Student: The target is a NIPSNAP domain-containing protein from Streptomyces, possibly just one domain of it. Its binding site combines strands, helices and loops.

The target sequence is: MTENGTPKLPYTEGSVWSLQFIQVKPGATSKYLDHLRGTWTPLMEEAKRQGVLTGYRILMGPPSGADDWNVLLVVEVPNMSSLDGYGQKIAAIEAGIRNGEHPTGTAELRGVLGAKLVREITLH

The starting nanobody is: QLQLVESGGGLVQAGGSMRLSCAASRNIVSISMGWHRQAPGKQRELVAKIYGSDTDYADSVKGRFTISRDNTKNTVYLQMNSLKVEDTAVYYCAARYLFDPDDYWGQGTQVTVSS

Predicted structure:
């Protein structure tokens, strides 16, 4: 029980994580990773420098089945309110990095199987 | 995979109205959705976008176009009123996941405004 009588949760909440589950098409891994290096990583680095996000990861591994992901794009933010206005913030950063140039499409390289926003927890 | 299918385009007289629809194959609650258009020989331009309750419009369509969504149908709409010949274009539905600079695009629907 908390001091004000509210039931105490069995965990403490941490950061919010954005998980994007990518299936890179057969034979497209090198091209997709080059695409990420040229587009995604610079965006993430500048967003981190500006405090829009606190961390990011690219995780790669063999799929557990025929229609499973093989790349996971991970972004950490401190809380849900950090996502307020994120679209405007990211668009501004993109314009600055690319000098207004649009990124190349990725439909031939990968599919997005899904995305989640999750909260990190620590059990007591 | 996320798929987007536009519908509702066609021929309309100047001053008329038209409603475009974009059906998504997945839940759109946490996805940024928008409409872009491309006239012949022009660059593709943003028309309207929606994320949560936040909307944004190109200056050329403010007051005439309204973007909305129905999360129960995973569908985004563009209501276009007081149409002008300049609005003639292929209209594309677009989606963007959080922190993903790459857009997903529909096939487009032609809107032709005749004088």

How do they meet?

Tutor: Mainly through the nanobody's CDR3 loop, which touches both nonpolar and charged target residues. All structures and binding effects here are computed, not measured. Numbering is sequential along each chain, with no antibody scheme. Each variant is built on the running best, initially the start, and compared with it.

Student: The binder's Arg96, in CDR3, forms a salt bridge with target Glu94. What does Arg96Asn do?

Tutor: It ranks worse, and has no reliable bound structure. Asparagine is short and neutral, so it probably cannot replace that charge pair.

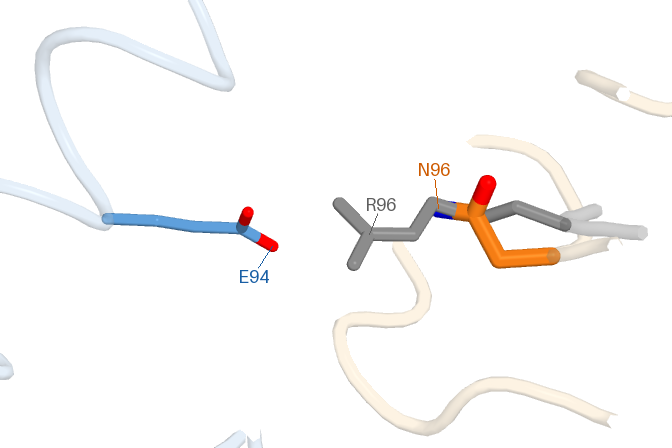
Arg96Asn is shown with the old side chain in gray, the new one in orange and target Glu94 in blue. These views use one predicted model apiece and draw its polar contacts as dashes; some don't hold up in repeat predictions, and the text doesn't count them.

Student: Asp54, in CDR2, has no consistent contact with the target. What about Asp54Glu?

Tutor: The rank is about the same, so Asp54 stays. Glutamate hydrogen-bonds to the backbone of target Gly85, but that bond apparently adds little.

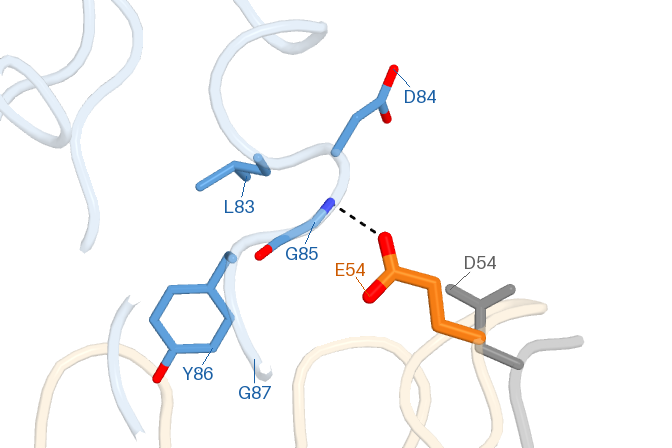
Asp54Glu is shown beside the target stretch from Leu83 to Gly87.

Student: Asp102, in CDR3, hydrogen-bonds to target His35 and forms a salt bridge with target Arg110. How does Asp102Asn fare?

Tutor: Computed binding goes down, and the new contacts are uncertain. Asparagine keeps roughly the same size and can still hydrogen-bond, which suggests that the negative charge matters.

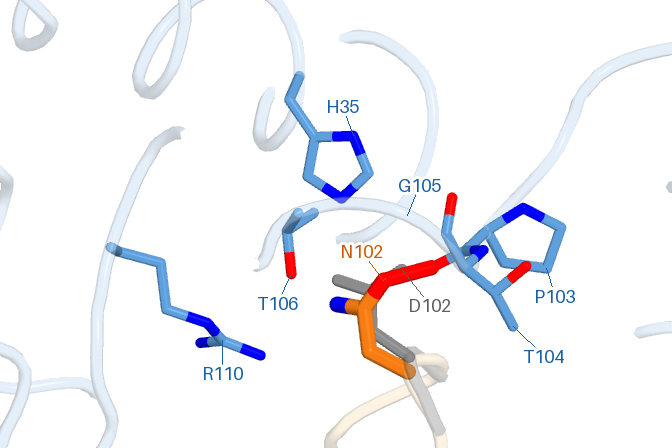
Asp102Asn is shown with target His35, Thr106 and Arg110.

Student: Leu98, also in CDR3, rests against target Tyr86 and Leu117. And Leu98Val?

Tutor: That variant is predicted to bind more weakly, with no trustworthy placement. Valine is shorter and branches closer to the backbone, so it may fall short of those nonpolar partners.

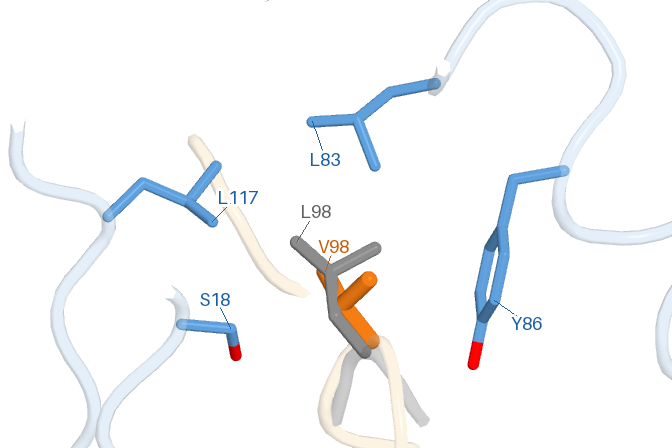
Leu98Val is shown among target Ser18, Leu83, Tyr86 and Leu117.

Student: Arg96Phe puts an aromatic ring where arginine pairs with target Glu94. What happens?

Tutor: It ranks lower, and its position on the target is unresolved. Neither a small polar residue nor a large nonpolar one substitutes for arginine, pointing to a need for positive charge.

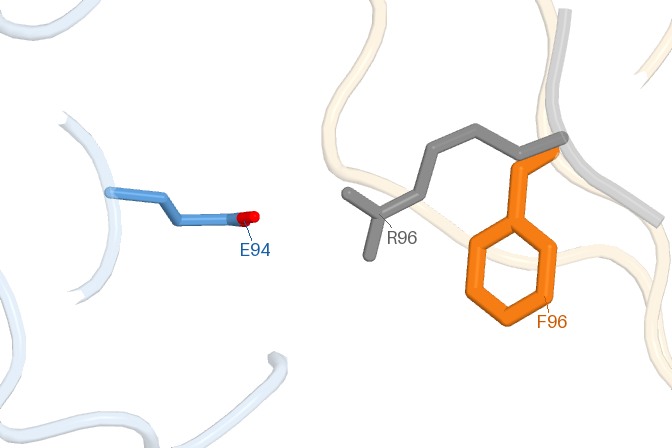
Arg96Phe is shown next to target Glu94.

Student: Consider Arg96Asn/Leu98Tyr/Asp102Gly. On the target, the arginine meets Glu94, the leucine Tyr86 and Leu117, and the aspartate His35 and Arg110.

Tutor: The combination is less likely to bind, by the model, and yields no dependable contacts. Removing both salt bridges is a plausible cause, but the tyrosine's effect cannot be separated out.

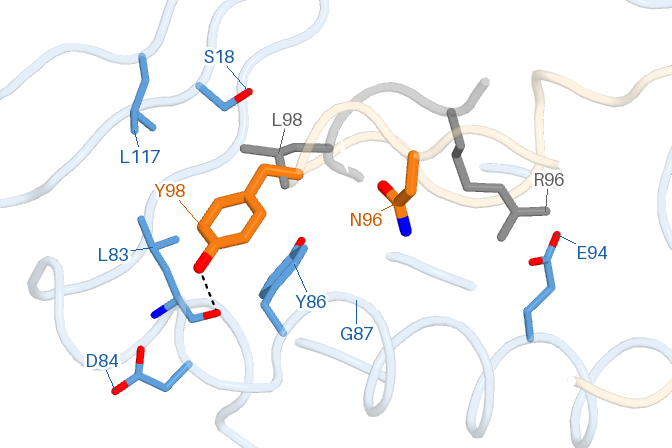
Leu98Tyr and Arg96Asn are shown with target Tyr86, Glu94 and Leu117.

Student: Val29, in CDR1, makes no lasting target contact. Does Val29Ile matter?

Tutor: Computed binding is essentially unchanged. Isoleucine finds no steady partner either, so its extra carbon probably has nothing to cover. The start remains the running best.

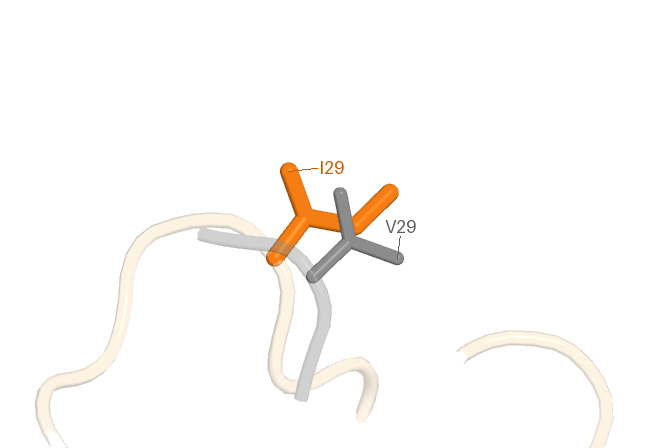
Val29Ile is shown with no target residue near enough to draw.

Student: Pro101, in CDR3, lies against target Leu43. What does Pro101Ile do?

Tutor: It is predicted to bind more tightly and becomes the running best. Isoleucine sits against His35, Thr39 and Trp40 in a helical part of the target. Its branched side chain probably covers that surface better, though releasing proline's backbone constraint could also contribute.

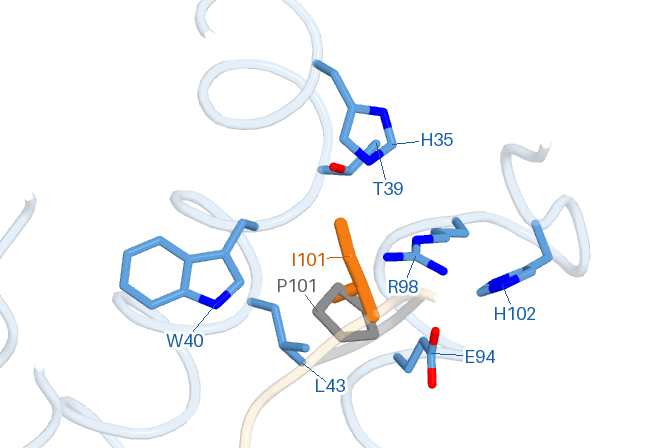
Pro101Ile is shown with target His35, Thr39, Trp40 and Leu43.

Student: With Ile101 carried forward, what about Ser30Ile? That CDR1 serine only grazes target Leu117.

Tutor: It ranks about level and is not kept. Isoleucine lies along target strand residues Ala115, Lys116 and Leu117, a reminder that added contact need not improve the prediction.

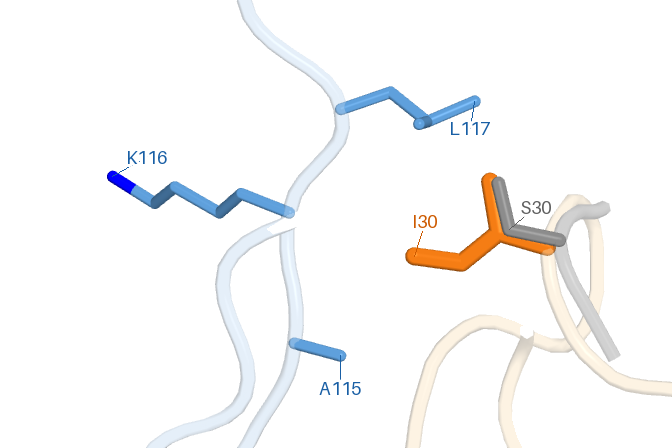
Ser30Ile is shown alongside target Ala115, Lys116 and Leu117.

Student: Arg26, in CDR1, hydrogen-bonds to the backbone of target Leu113. How does Arg26Ile compare?

Tutor: It ranks worse. Isoleucine makes no steady target contact, and its side chain cannot hydrogen-bond, although that loss alone may not explain the result.

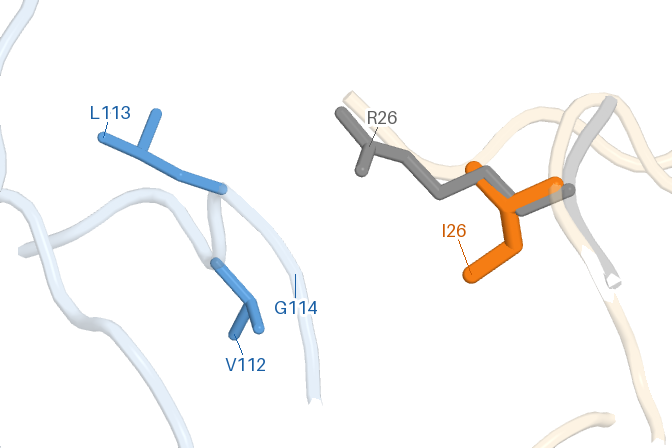
Arg26Ile is shown near target Val112, Leu113 and Gly114.

Student: Ile101Tyr replaces the isoleucine that touches target His35, Thr39 and Trp40. What follows?

Tutor: Computed binding goes down. Tyrosine keeps target Thr39 but trades His35 and Trp40 for Leu43, Arg98 and Pro103. The binder's Leu98 also loses target Leu117, so the larger ring may be displacing the loop.

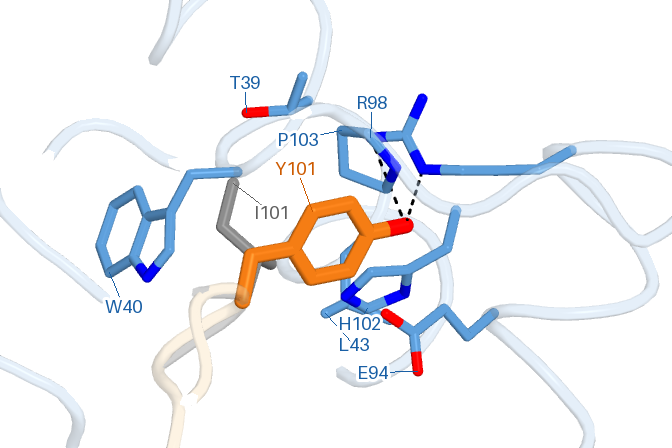
Ile101Tyr is shown with target Thr39, Trp40, Leu43, Arg98 and Pro103.

Student: Tyr97, in CDR3, covers target Val112 and Ala115. What about Tyr97Glu?

Tutor: It ranks far lower, with no credible bound arrangement. A charged carboxylate is costly to take out of water, and these nonpolar strand residues probably offer little in return.

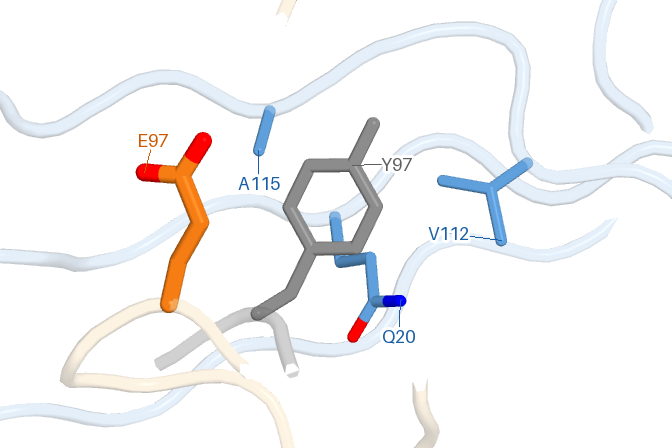
Tyr97Glu is shown with target Gln20, Val112 and Ala115.

Student: Take Ser30Arg/Tyr97His/Asp100Lys. Ser30 brushes target Leu117, and Tyr97 covers target Val112 and Ala115. Asp100, in CDR3, touches and hydrogen-bonds to target Gln20 and forms a salt bridge with target Arg110.

Tutor: This variant is predicted to bind far more weakly, and its contacts cannot be assigned. Lysine may be repelled by target Arg110, but any of the three mutations could contribute.

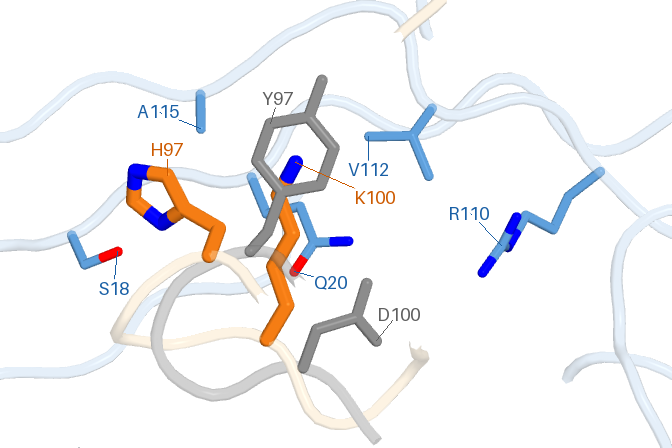
Asp100Lys and Tyr97His are shown with target Gln20, Arg110, Val112 and Ala115.

Student: And Asp100Thr alone, changing that same partner of target Gln20 and Arg110?

Tutor: Computed binding drops sharply, leaving no reliable model of the complex. Threonine brings no positive charge, so losing aspartate's salt bridge and hydrogen-bond geometry seems costly even without repulsion.

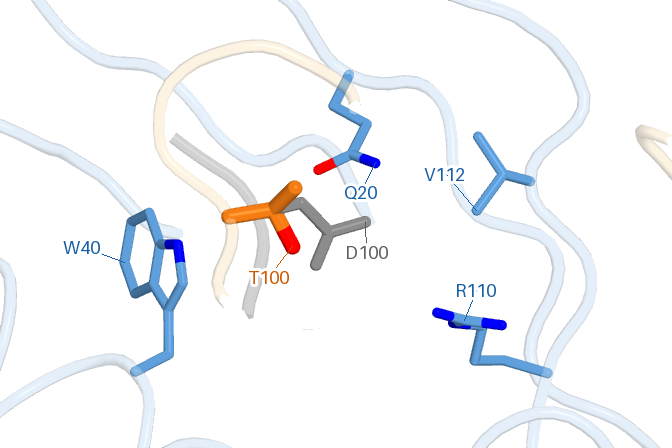
Asp100Thr is shown among target Gln20, Trp40, Arg110 and Val112.

Student: Arg26Val replaces the arginine that bonds to the backbone of target Leu113. Where does it rank?

Tutor: About level with the running best, which keeps Arg26. Valine lacks steady target contact just as isoleucine does, so the hydrogen bond appears dispensable. The contacts do not explain why the two variants differ.

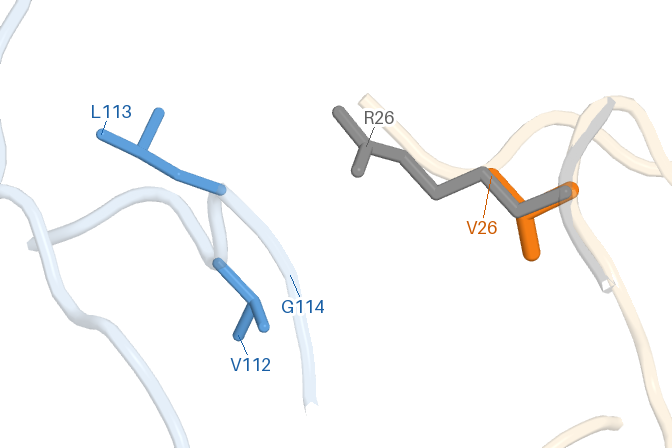
Arg26Val is shown near target Val112, Leu113 and Gly114.

Student: Phe99, in CDR3, sits among target Ser18, Met44, Leu53, Val75, Val77, Leu83 and Tyr86, with backbone hydrogen bonds to target Trp40 and Tyr86. What does Phe99Leu do?

Tutor: By the model, it is far less likely to bind, and no convincing placement emerges. Leucine is still hydrophobic, but probably lacks the volume and flat shape to fill this largely nonpolar pocket.

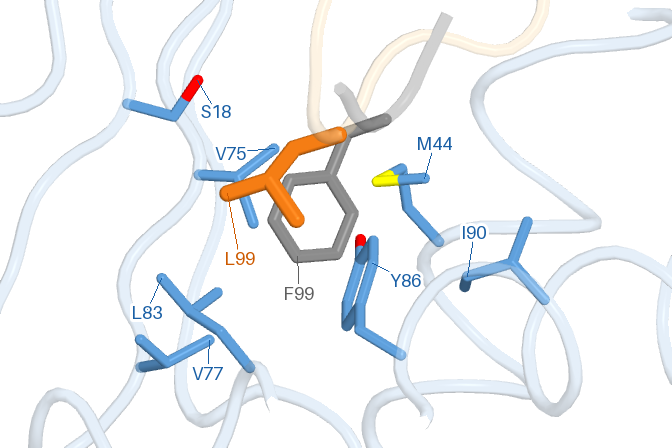
Phe99Leu is shown among target Met44, Val75, Val77, Leu83, Tyr86 and Ile90.

Student: Tyr51, in CDR2, leans on target Tyr86. What happens when Tyr51Phe removes its hydroxyl?

Tutor: It ranks higher, and Phe51 joins Ile101 in the running best. The ring only skims target Leu83. Binder Asp102 exchanges its hydrogen bond to target His35 for one to the backbone of target Thr106. Binder Tyr104 loses its packing and hydrogen bond with target Val112, and binder Asp54 nears the like-charged target Asp84. These mixed changes do not readily explain the gain.

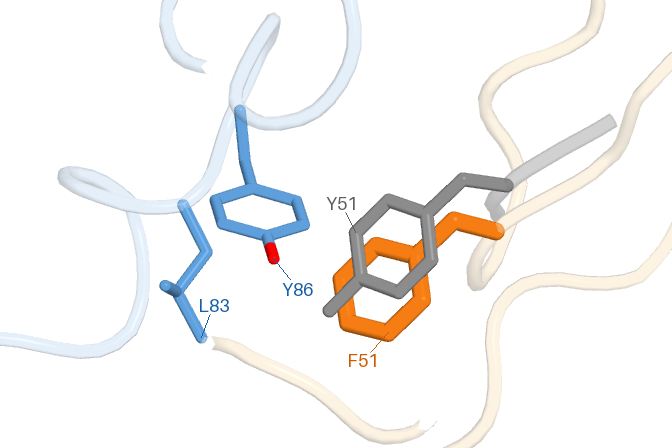
Tyr51Phe is shown with target Leu83 and Tyr86.

Student: How about Ser30Val/Ser32Val/Phe99Trp? In CDR1, Ser30 now touches target Leu117, while Ser32 has no regular partner. Phe99 occupies its pocket, here also touching target Ile90.

Tutor: Computed binding goes up, and all three mutations are carried forward. Val30 lies along target Ala115, Lys116 and Leu117, and Val32 meets target Tyr86. Trp99 keeps the backbone hydrogen bonds and contacts target Met44, Val52, Leu53, Val75, Tyr86 and Ile90.

Elsewhere in the binder, Phe51 gains contact with target Tyr86, Asp54 is no longer close to target Asp84, and Asp102 loses its bond to the backbone of target Thr106. Fuller nonpolar packing is a likely reason for the gain, but no single mutation can take the credit.

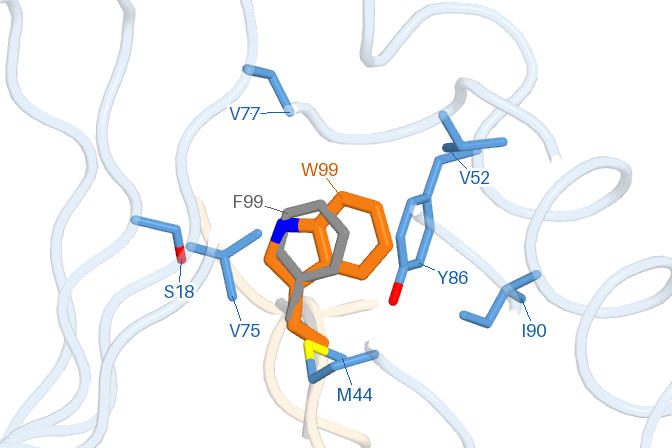
Phe99Trp is shown among target Met44, Val52, Val75, Tyr86 and Ile90.

Student: What about Arg96Tyr/Leu98Ile/Ile101Leu? Arg96 pairs with target Glu94, Leu98 touches target Leu83, Tyr86 and Leu117, and Ile101 meets target His35, Thr39, Trp40 and Pro103.

Tutor: It ranks far worse, with a structure too uncertain to read. Losing the salt bridge would fit the other Arg96 variants, though altered branching at binder positions 98 and 101 may also hurt.

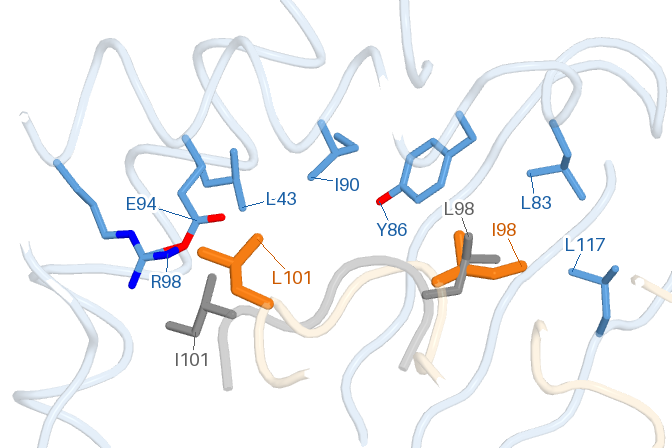
Ile101Leu and Leu98Ile are shown with target Leu43, Leu83, Tyr86, Ile90 and Leu117.

Student: Which design ranks best overall?

Tutor: The one carrying Ser30Val/Ser32Val/Tyr51Phe/Phe99Trp/Pro101Ile. It ranks far better than the start, and its interface is predicted with moderate confidence.

Its sequence is: QLQLVESGGGLVQAGGSMRLSCAASRNIVVIVMGWHRQAPGKQRELVAKIFGSDTDYADSVKGRFTISRDNTKNTVYLQMNSLKVEDTAVYYCAARYLWDIDDYWGQGTQVTVSS

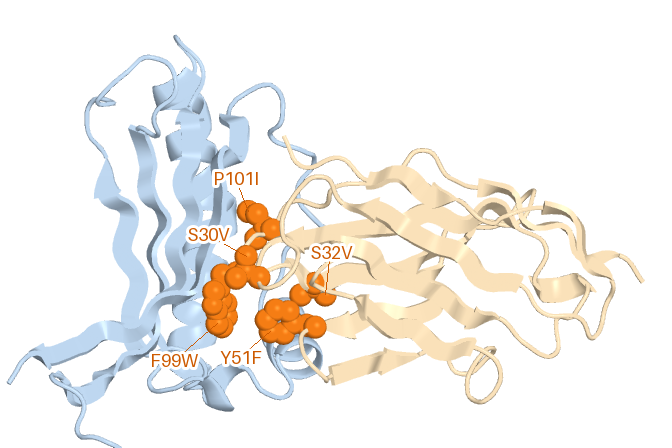
The whole complex is shown with the target in pale blue, the binder in pale orange and the side chains that differ from the start as orange spheres.

Student: So what does this target want from a binder?

Tutor: The predictions favor a CDR3 that combines nonpolar packing with matched charges. It has a large aromatic residue at 99 for the pocket, tryptophan in the best design. Around it, Tyr97 covers target Val112 and Ala115, Leu98 reaches target Tyr86 and Leu117, and Ile101 fits beside target Trp40. Arg96 supplies a positive charge for target Glu94, while Asp100 and Asp102 supply negative charges for target Arg110.

Outside that loop, they favor phenylalanine at 51, with valines at 30 and 32 supported only in combination with Trp99. The conservative mutations at 29 and 54 change little, and position 26 tolerates valine better than isoleucine.

They argue against removing the salt bridges, putting a negative charge at 97, shrinking the side chains at 98 or 99, or placing a bulky tyrosine at 101.